The starting design is a 113-residue nanobody modelled against an ester cyclase from Halobacteria.

Target sequence: MTDTTTRSDGAELAQRLIEEVWSKGQLEVIDEIVSEDYVDYFAGEPNVRGREGLKEYVTETRESFPDFGKDIEGLVVNGDSVALRFTATGTHEGEYGGIEPTGKEISFAGSIFFHIDDGEITATYESADMLGLMEQLDAV

Starting nanobody: DVQLQASGGGSVQAGGSLRLSCVASQNISFFFILGWYRQVPGSQRERVALIFEDYGNYAGSVEGRFTISRDNAKNSIYLQMNNLKPEDSAVYYCRAWRGISYWGQGTQVTVSS

Co-folded model of the target and the binder:
Amino acid sequence: MTDTTTRSDGAELAQRLIEEVWSKGQLEVIDEIVSEDYVDYFAGEPNVRGREGLKEYVTETRESFPDFGKDIEGLVVNGDSVALRFTATGTHEGEYGGIEPTGKEISFAGSIFFHIDDGEITATYESADMLGLMEQLDAV
Amino acid sequence: DVQLQASGGGSVQAGGSLRLSCVASQNISFFFILGWYRQVPGSQRERVALIFEDYGNYAGSVEGRFTISRDNAKNSIYLQMNNLKPEDSAVYYCRAWRGISYWGQGTQVTVSS
């Protein structure tokens, strides 16, 4: 099984994180595809560390938006790097950073850059329209 | 990993003022939402004020009397509490949030009639 390219595997890893973990809440997938040394960076700052940190981050997001999902709008691969842009959607049914549920349907755009090493995601660098989200929740 | 230290509580007469401080062990620009909560014994913590960038968001019971602010250079968030009422008596907690919550230790505020 030496015929498979890293580029093909990297795109699959990124797609699984978005579709299986974020959009379906399948936290056990994190143990398969994410490195123990993983770090998520948001807007250039470290946000979440390790597999357990990521599970907690996904869990808290999906508690706020039980139907949370990300739709991949485009994806590119170059070597050990994957980049994608997405639209996130959900219904605000739980507390979010101190904001009580509003019942509003939300939609916002973002992008993620992935670093892949040894068949696992080792870092994600996220940016998203968080002001747009807060405006939709009437929090600004 | 992230530690928050709240201070500035104390006893004050109704109509008085206090300023709470919360110092983070890490750069506060890291967090998406910073906030203050309060709790009386036997009740759940309730939101008092949140700050997202420079936008403040307040519980109705404190709006116009309390102001949340931050000073990134000092890794600190503040709650200026004016025109205090006995019902404002509680333990106050700071929170830093970016998908995951980090809570400070509480600081007691006591407002006497």

Every structure and binding outcome here comes from computational prediction, not measurement. Numbering runs sequentially along each chain rather than by an antibody scheme, and residues belong to the binder unless marked as the target's.

All three binding loops meet the target. In CDR1, Phe30 lies along the target strand from Glu45 to Asn47, while Phe32 and Ile33 bridge a target loop (Tyr96, Gly97) and helix (Met130, Met134). In CDR2, Leu50 rests on target Gly98, Phe52 covers the same helix, and Tyr55 touches target Val140. In CDR3, Arg95 forms a salt bridge with target Glu95, Trp97 lies against target Tyr96 and Gly97, Arg98 reaches target Phe42 and Asn47, and Ile100 meets target Glu56 and Tyr57.

Each round makes substitutions in the parent, the best design so far, and is judged against it.

## Round 1: Trp97Phe

The predicted effect of Trp97Phe on binding is favorable. The smaller ring keeps this CDR3 position against target Tyr96 and Gly97, while Phe32 loses touch with target Tyr96 and Met134. Phenylalanine may fit the loop more comfortably, though the contacts alone do not explain the gain. This variant becomes the parent.

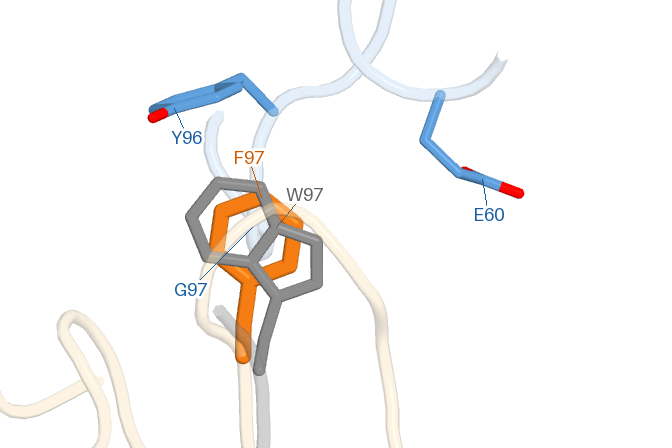
Trp97Phe near target Glu60, Tyr96 and Gly97, with the old side chain in gray, the new one in orange and target residues in blue. Dashes in these pictures mark polar contacts in a single prediction; the text goes by what most predictions agree on, which may be fewer bonds.

## Round 2: Leu50Asp

As long as Leu50Asp is included, the binder is expected to fall far short of the parent. Leucine in CDR2 covers target Gly98, which aspartate only grazes. Glycine offers no charged partner, so the substitution probably gives up packing while also costing the carboxylate some of its surrounding water. Leu50 stays.

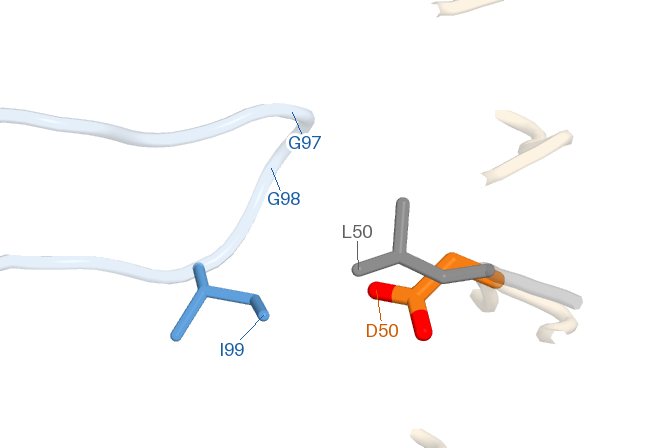
Leu50Asp beside target Gly97, Gly98 and Ile99.

## Round 3: Phe97Gln

Under Phe97Gln, the modelled interface becomes weaker. Glutamine scarcely reaches target Tyr96 and Gly97, and Arg95 also comes off that glycine. New hydrogen bonds from Tyr37 to target Glu95 and from Arg47 to the backbone of target Gly98 do not compensate. A flexible polar side chain seems a poor replacement for a flat ring, and Phe97 is kept.

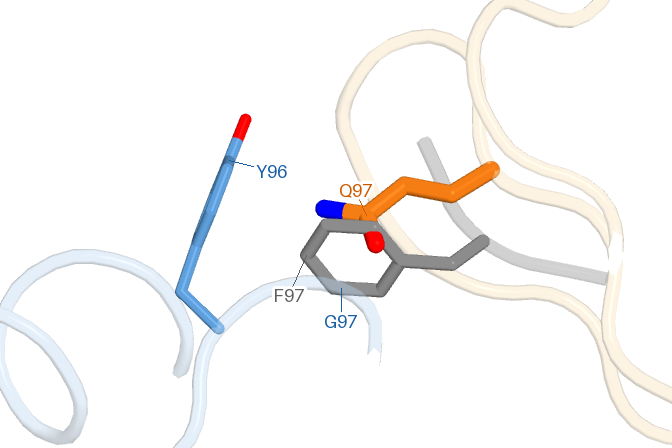
Phe97Gln with target Tyr96 and Gly97.

## Round 4: Arg95Phe

Following Arg95Phe, the nanobody is predicted to bind more weakly. The ring still touches target Gly97 but cannot form the salt bridge with target Glu95. Gains elsewhere, including Ile33 against target Ile99 and a Ser101 backbone hydrogen bond to target Glu60, fall short, suggesting that the charge pair matters. The parent is unchanged.

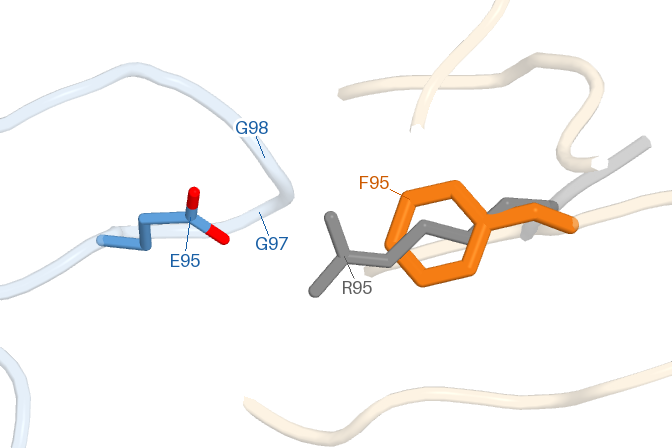
Arg95Phe near target Glu95, Gly97 and Gly98.

## Round 5: Arg95Tyr

The substitution is Arg95Tyr, and the computed verdict is that it probably destabilizes binding. Tyrosine likewise keeps target Gly97 and loses the salt bridge, while Arg98 gains a hydrogen bond to the backbone of target Phe42. Though less certain, the result fits the idea that a neutral ring cannot fully replace the positive charge. Arg95 stays.

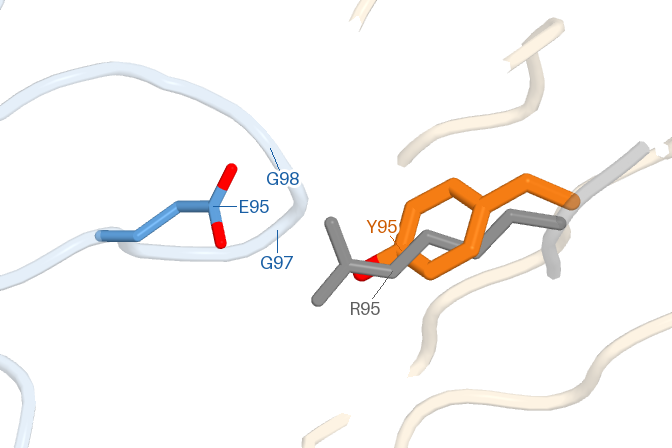
Arg95Tyr near target Glu95, Gly97 and Gly98.

## Round 6: Phe32Leu and Gly56Ala

If Phe32Leu and Gly56Ala are introduced, the prediction is improved binding. In the parent, Phe32 touches target Phe42 and Met130. Leucine instead settles against target Tyr96, Met130 and Met134, and neighboring Ile33 picks up target Ile99. Position 56 in CDR2 has no lasting target contact before or after.

Leucine may suit this methionine-rich patch, and alanine may stiffen CDR2, but their contributions cannot be separated. Both are carried forward.

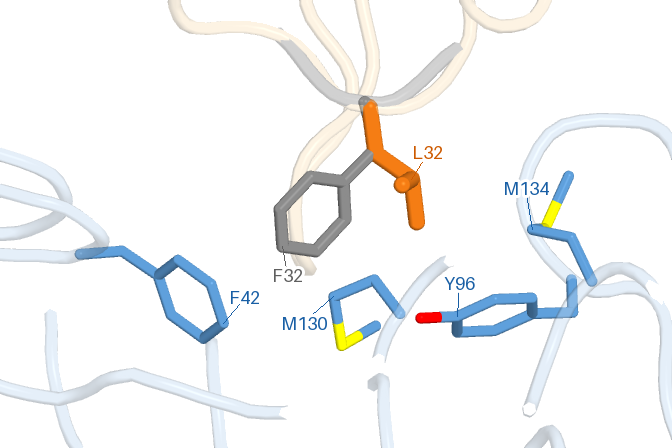
Phe32Leu among target Phe42, Tyr96, Met130 and Met134.

## Round 7: Arg95Tyr and Arg98Met

Together, Arg95Tyr and Arg98Met have essentially no predicted effect on binding. The salt bridge to target Glu95 disappears, and Met98 keeps target Phe42 while leaving target Asn47. Further along CDR3, Ser101 gains hydrogen bonds to target Glu60, and Tyr102 bonds to target Asn47. Since Arg95Tyr alone looks unfavorable, methionine may be offsetting a loss. Neither is adopted here.

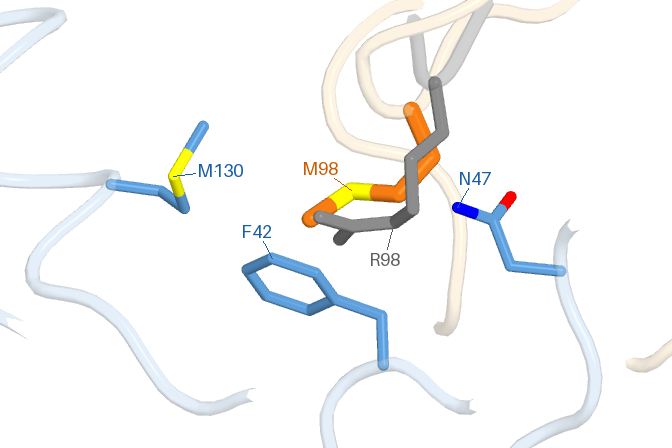
Arg98Met with target Phe42, Asn47 and Met130.

## Round 8: Ile33Phe and Leu50His

With Ile33Phe and Leu50His included, the binder is expected to underperform the parent. Phe33 touches target Gly97, Ile99 and Met134 just as isoleucine does, so its bulk brings no new partner. His50 keeps target Gly98 but loses the contact that leucine now has with target Ile99. Crowding at 33 or polarity at 50 could be responsible, and the pair is dropped.

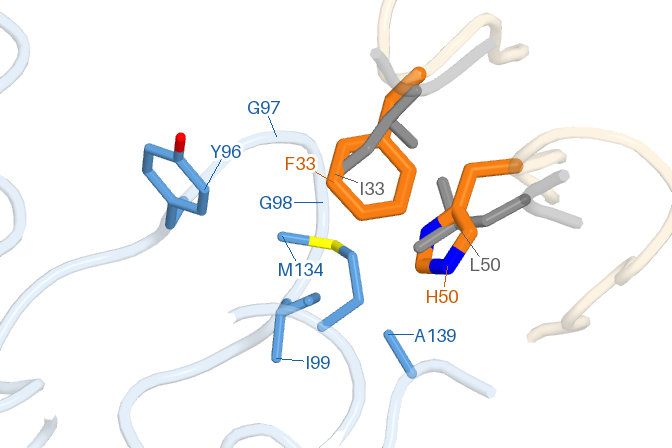
Ile33Phe and Leu50His near the target's Tyr96 to Ile99 loop and Met134.

## Round 9: Tyr55Gln

Under Tyr55Gln, the predicted interface is neither appreciably stronger nor weaker. Glutamine touches target Val140 as tyrosine does, so this CDR2 contact appears not to need an aromatic ring. The parent keeps Tyr55.

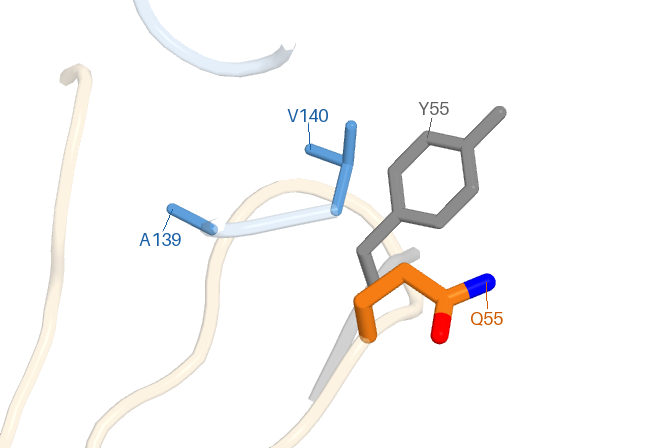
Tyr55Gln beside target Ala139 and Val140.

## Round 10: Ile33Leu and Phe97Leu

Following Ile33Leu and Phe97Leu, predicted binding is much weaker. The contacts do not explain so large a drop: Leu33 keeps isoleucine's partners and adds target Tyr96, while Leu97 still meets target Tyr96 and Gly97. Side-chain shape may matter at either position, since touching the same residues does not guarantee an equally close fit. Both are discarded.

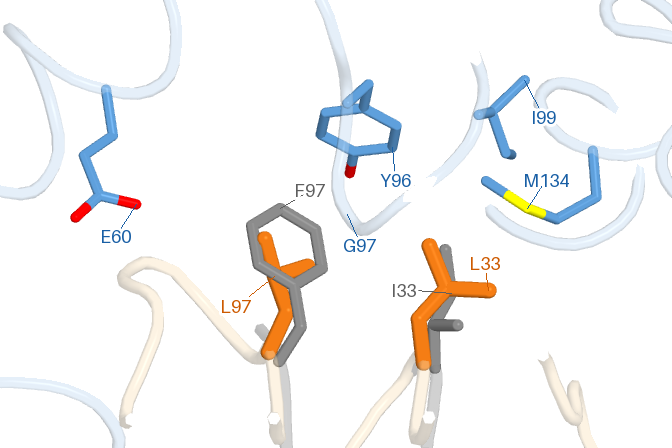
Ile33Leu and Phe97Leu around target Tyr96, Gly97, Ile99 and Met134.

## Round 11: Phe30Arg and Tyr55Leu

The substitutions are Phe30Arg and Tyr55Leu, and the computed verdict is roughly neutral for binding. Arg30 stays against target Glu45 and hydrogen bonds to the backbone of target Pro46 and Asn47, while Leu55 maintains the contact with target Val140. The strand seems to accept polar bonds in exchange for ring packing. The parent stands.

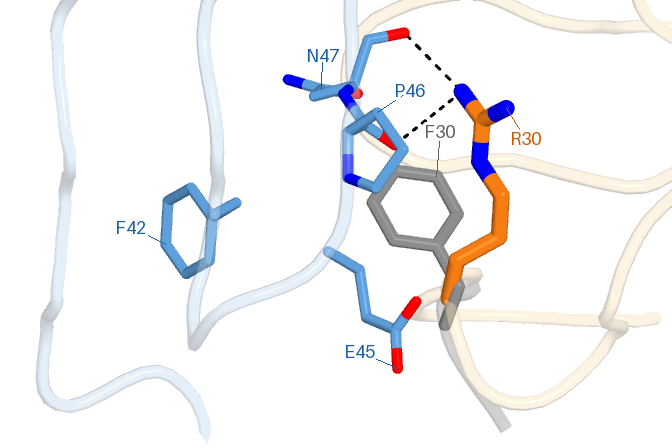
Phe30Arg along target Phe42, Glu45, Pro46 and Asn47.

## Round 12: Gly99Asp and Tyr102Arg

If Gly99Asp and Tyr102Arg are introduced, the prediction is impaired binding. Both CDR3 positions only brush the target in the parent. Asp99 now hydrogen bonds to target Asn47 and Tyr57, and Arg102 to the backbone of target Asn47.

However, the aspartate also lies close to target Asp40 and Glu126. Repulsion between like charges, or the loss of glycine's backbone freedom, may outweigh the new bonds, though Arg102 could contribute too. Neither is kept.

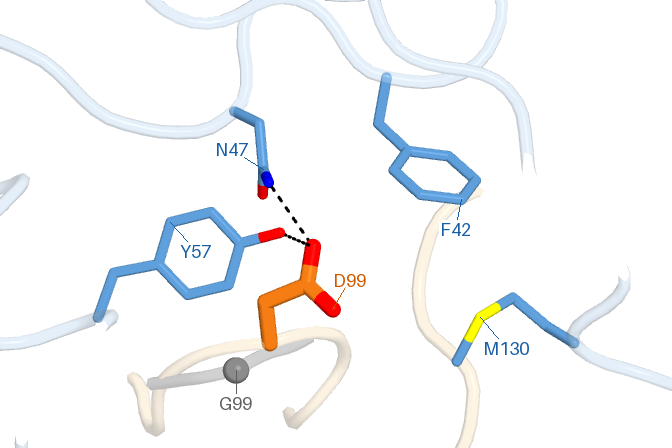
Gly99Asp among target Phe42, Asn47, Tyr57 and Met130.

## Round 13: Leu50Val and Tyr55Leu

The predicted effect of Leu50Val with Tyr55Leu is unfavorable. The shorter valine reaches target Gly98 but not target Ile99, and Leu55 still touches target Val140. Because Tyr55Leu appears tolerated in round 11, the smaller side chain at 50 is the likelier cause, although it is not tested alone. The parent is retained.

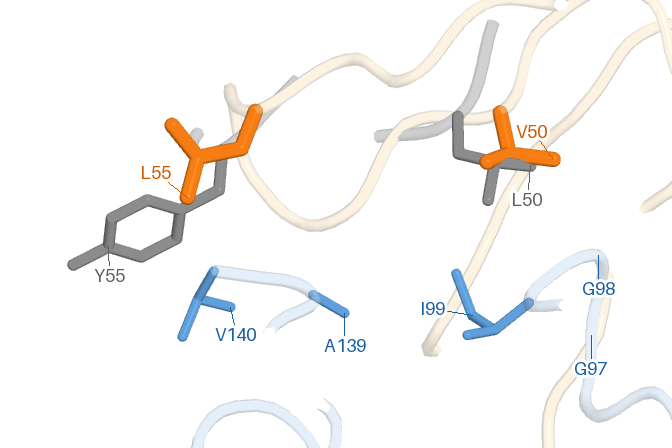
Leu50Val and Tyr55Leu with target Gly98, Ile99 and Val140.

## Round 14: Ile33Trp and Arg98Gly

As long as Ile33Trp and Arg98Gly are included, the binder is expected to trail the parent badly. It cannot be placed reliably on the target, so there are no new contacts to interpret. Tryptophan may be too large for the space by target Gly97, Ile99 and Met134, and glycine removes the side chain that meets target Phe42 and Asn47. Both are dropped.

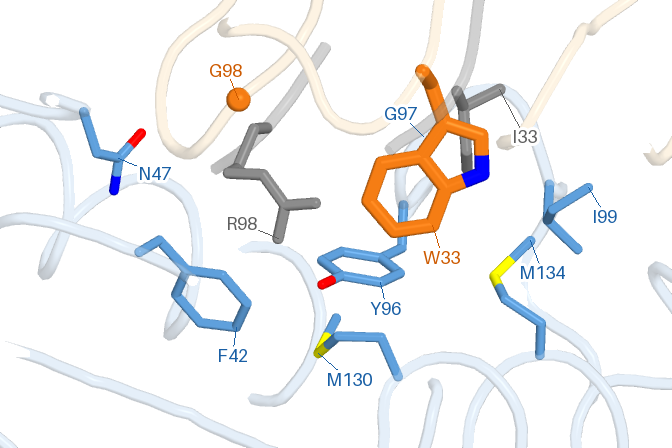
The Ile33Trp and Arg98Gly sites with target Phe42, Asn47, Gly97, Ile99 and Met134.

## Round 15: Phe97Leu and Arg98Lys

Under Phe97Leu and Arg98Lys, the modelled interface weakens. Leu97 loses target Gly97, and Lys98 moves from target Phe42 toward target Glu45 and Pro46. CDR1 loosens too, with Phe30 leaving target Asn47 and Leu32 leaving target Tyr96 and Met134, although Tyr37 gains hydrogen bonds to the target loop. Both pairs containing Phe97Leu fare poorly, which suggests without proving that the ring matters. The parent stays.

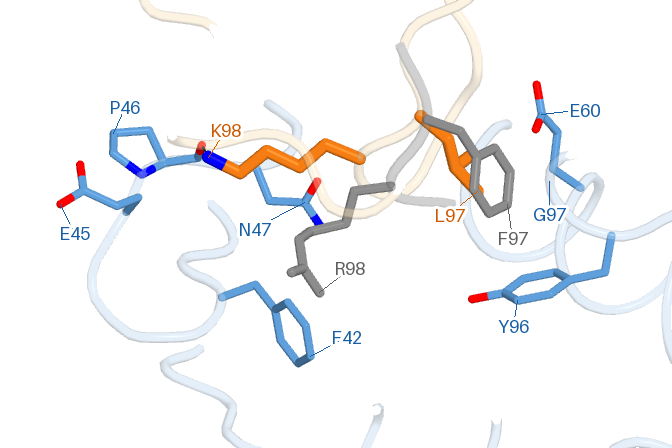
Phe97Leu and Arg98Lys near target Phe42, Glu45, Pro46, Asn47, Tyr96 and Gly97.

## Round 16: Leu50Ile and Arg98Met

Following Leu50Ile and Arg98Met, the nanobody is predicted to bind more strongly. Ile50 rests on target Gly98, joined by framework Arg47. It gives up target Ile99 just as histidine and valine do, so that lost contact alone is unlikely to explain rounds 8 and 13.

Met98 lies against target Phe42, a natural pairing of a sulfur-containing chain with an aromatic ring. As in round 7, Ser101 gains backbone and side-chain hydrogen bonds to target Glu60, hinting that methionine lets CDR3 settle differently. Neither substitution is isolated, and both enter the parent.

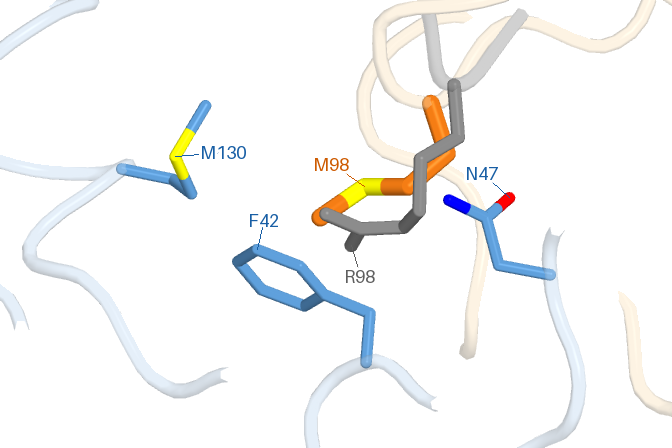
Arg98Met beside target Phe42, Asn47 and Met130.

## Round 17: Leu32Arg and Phe52Tyr

The substitutions are Leu32Arg and Phe52Tyr, and the computed verdict is little change in binding. Arg32 leaves the hydrophobic patch to hydrogen bond with target Asn47 and the backbone of target Pro46, while Phe31 takes over from Phe30 against target Phe42 and Glu45. Tyr52 keeps its packing and adds a hydrogen bond to the backbone of target Leu131. Gains and losses appear to cancel, and the parent is kept.

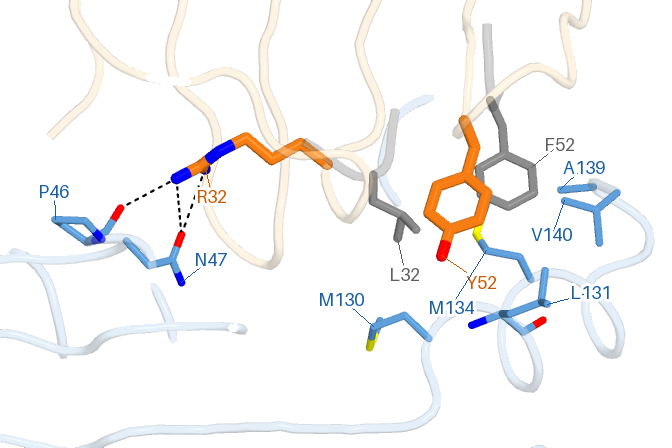
Leu32Arg and Phe52Tyr with target Pro46, Asn47, Leu131, Met134 and Val140.

## The final design and what the target wants

The best design comes from round 16. It carries Phe32Leu, Leu50Ile, Gly56Ala, Trp97Phe and Arg98Met, and is predicted to bind far better than the starting nanobody.

Final sequence: DVQLQASGGGSVQAGGSLRLSCVASQNISFFLILGWYRQVPGSQRERVAIIFEDYANYAGSVEGRFTISRDNAKNSIYLQMNNLKPEDSAVYYCRAFMGISYWGQGTQVTVSS

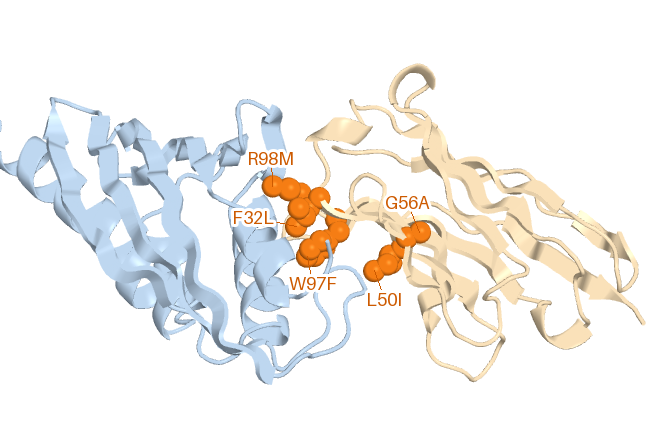
The whole final complex, with the target in pale blue, the binder in pale orange and side chains that differ from the start as orange spheres.

The predictions favor closely fitted nonpolar side chains around the target's Tyr96 to Ile99 loop and its Met130 to Met134 helix. That means phenylalanine at binder position 97, isoleucine at 33, isoleucine or leucine at 50, and an aromatic ring at 52. Leucine at 32 is favored alongside Ala56, though arginine at 32 does about as well when paired with Tyr52.

In the rest of CDR3, they favor arginine at 95, which in the final model forms salt bridges with target Glu60 and Glu95. They also favor methionine at 98, introduced with Ile50, against target Phe42, leaving Ser101 placed to hydrogen bond with target Glu60. Binder positions 30 and 55 appear more forgiving.

The predictions argue against aspartate at 50, glutamine at 97 and removing the charge at 95 on its own. Less directly, paired substitutions warn against large rings or leucine at 33, histidine or valine at 50, leucine at 97, and an acid at 99 near target Asp40 and Glu126. On this surface, they tend to reward matching shape and charge over simply adding hydrogen bonds.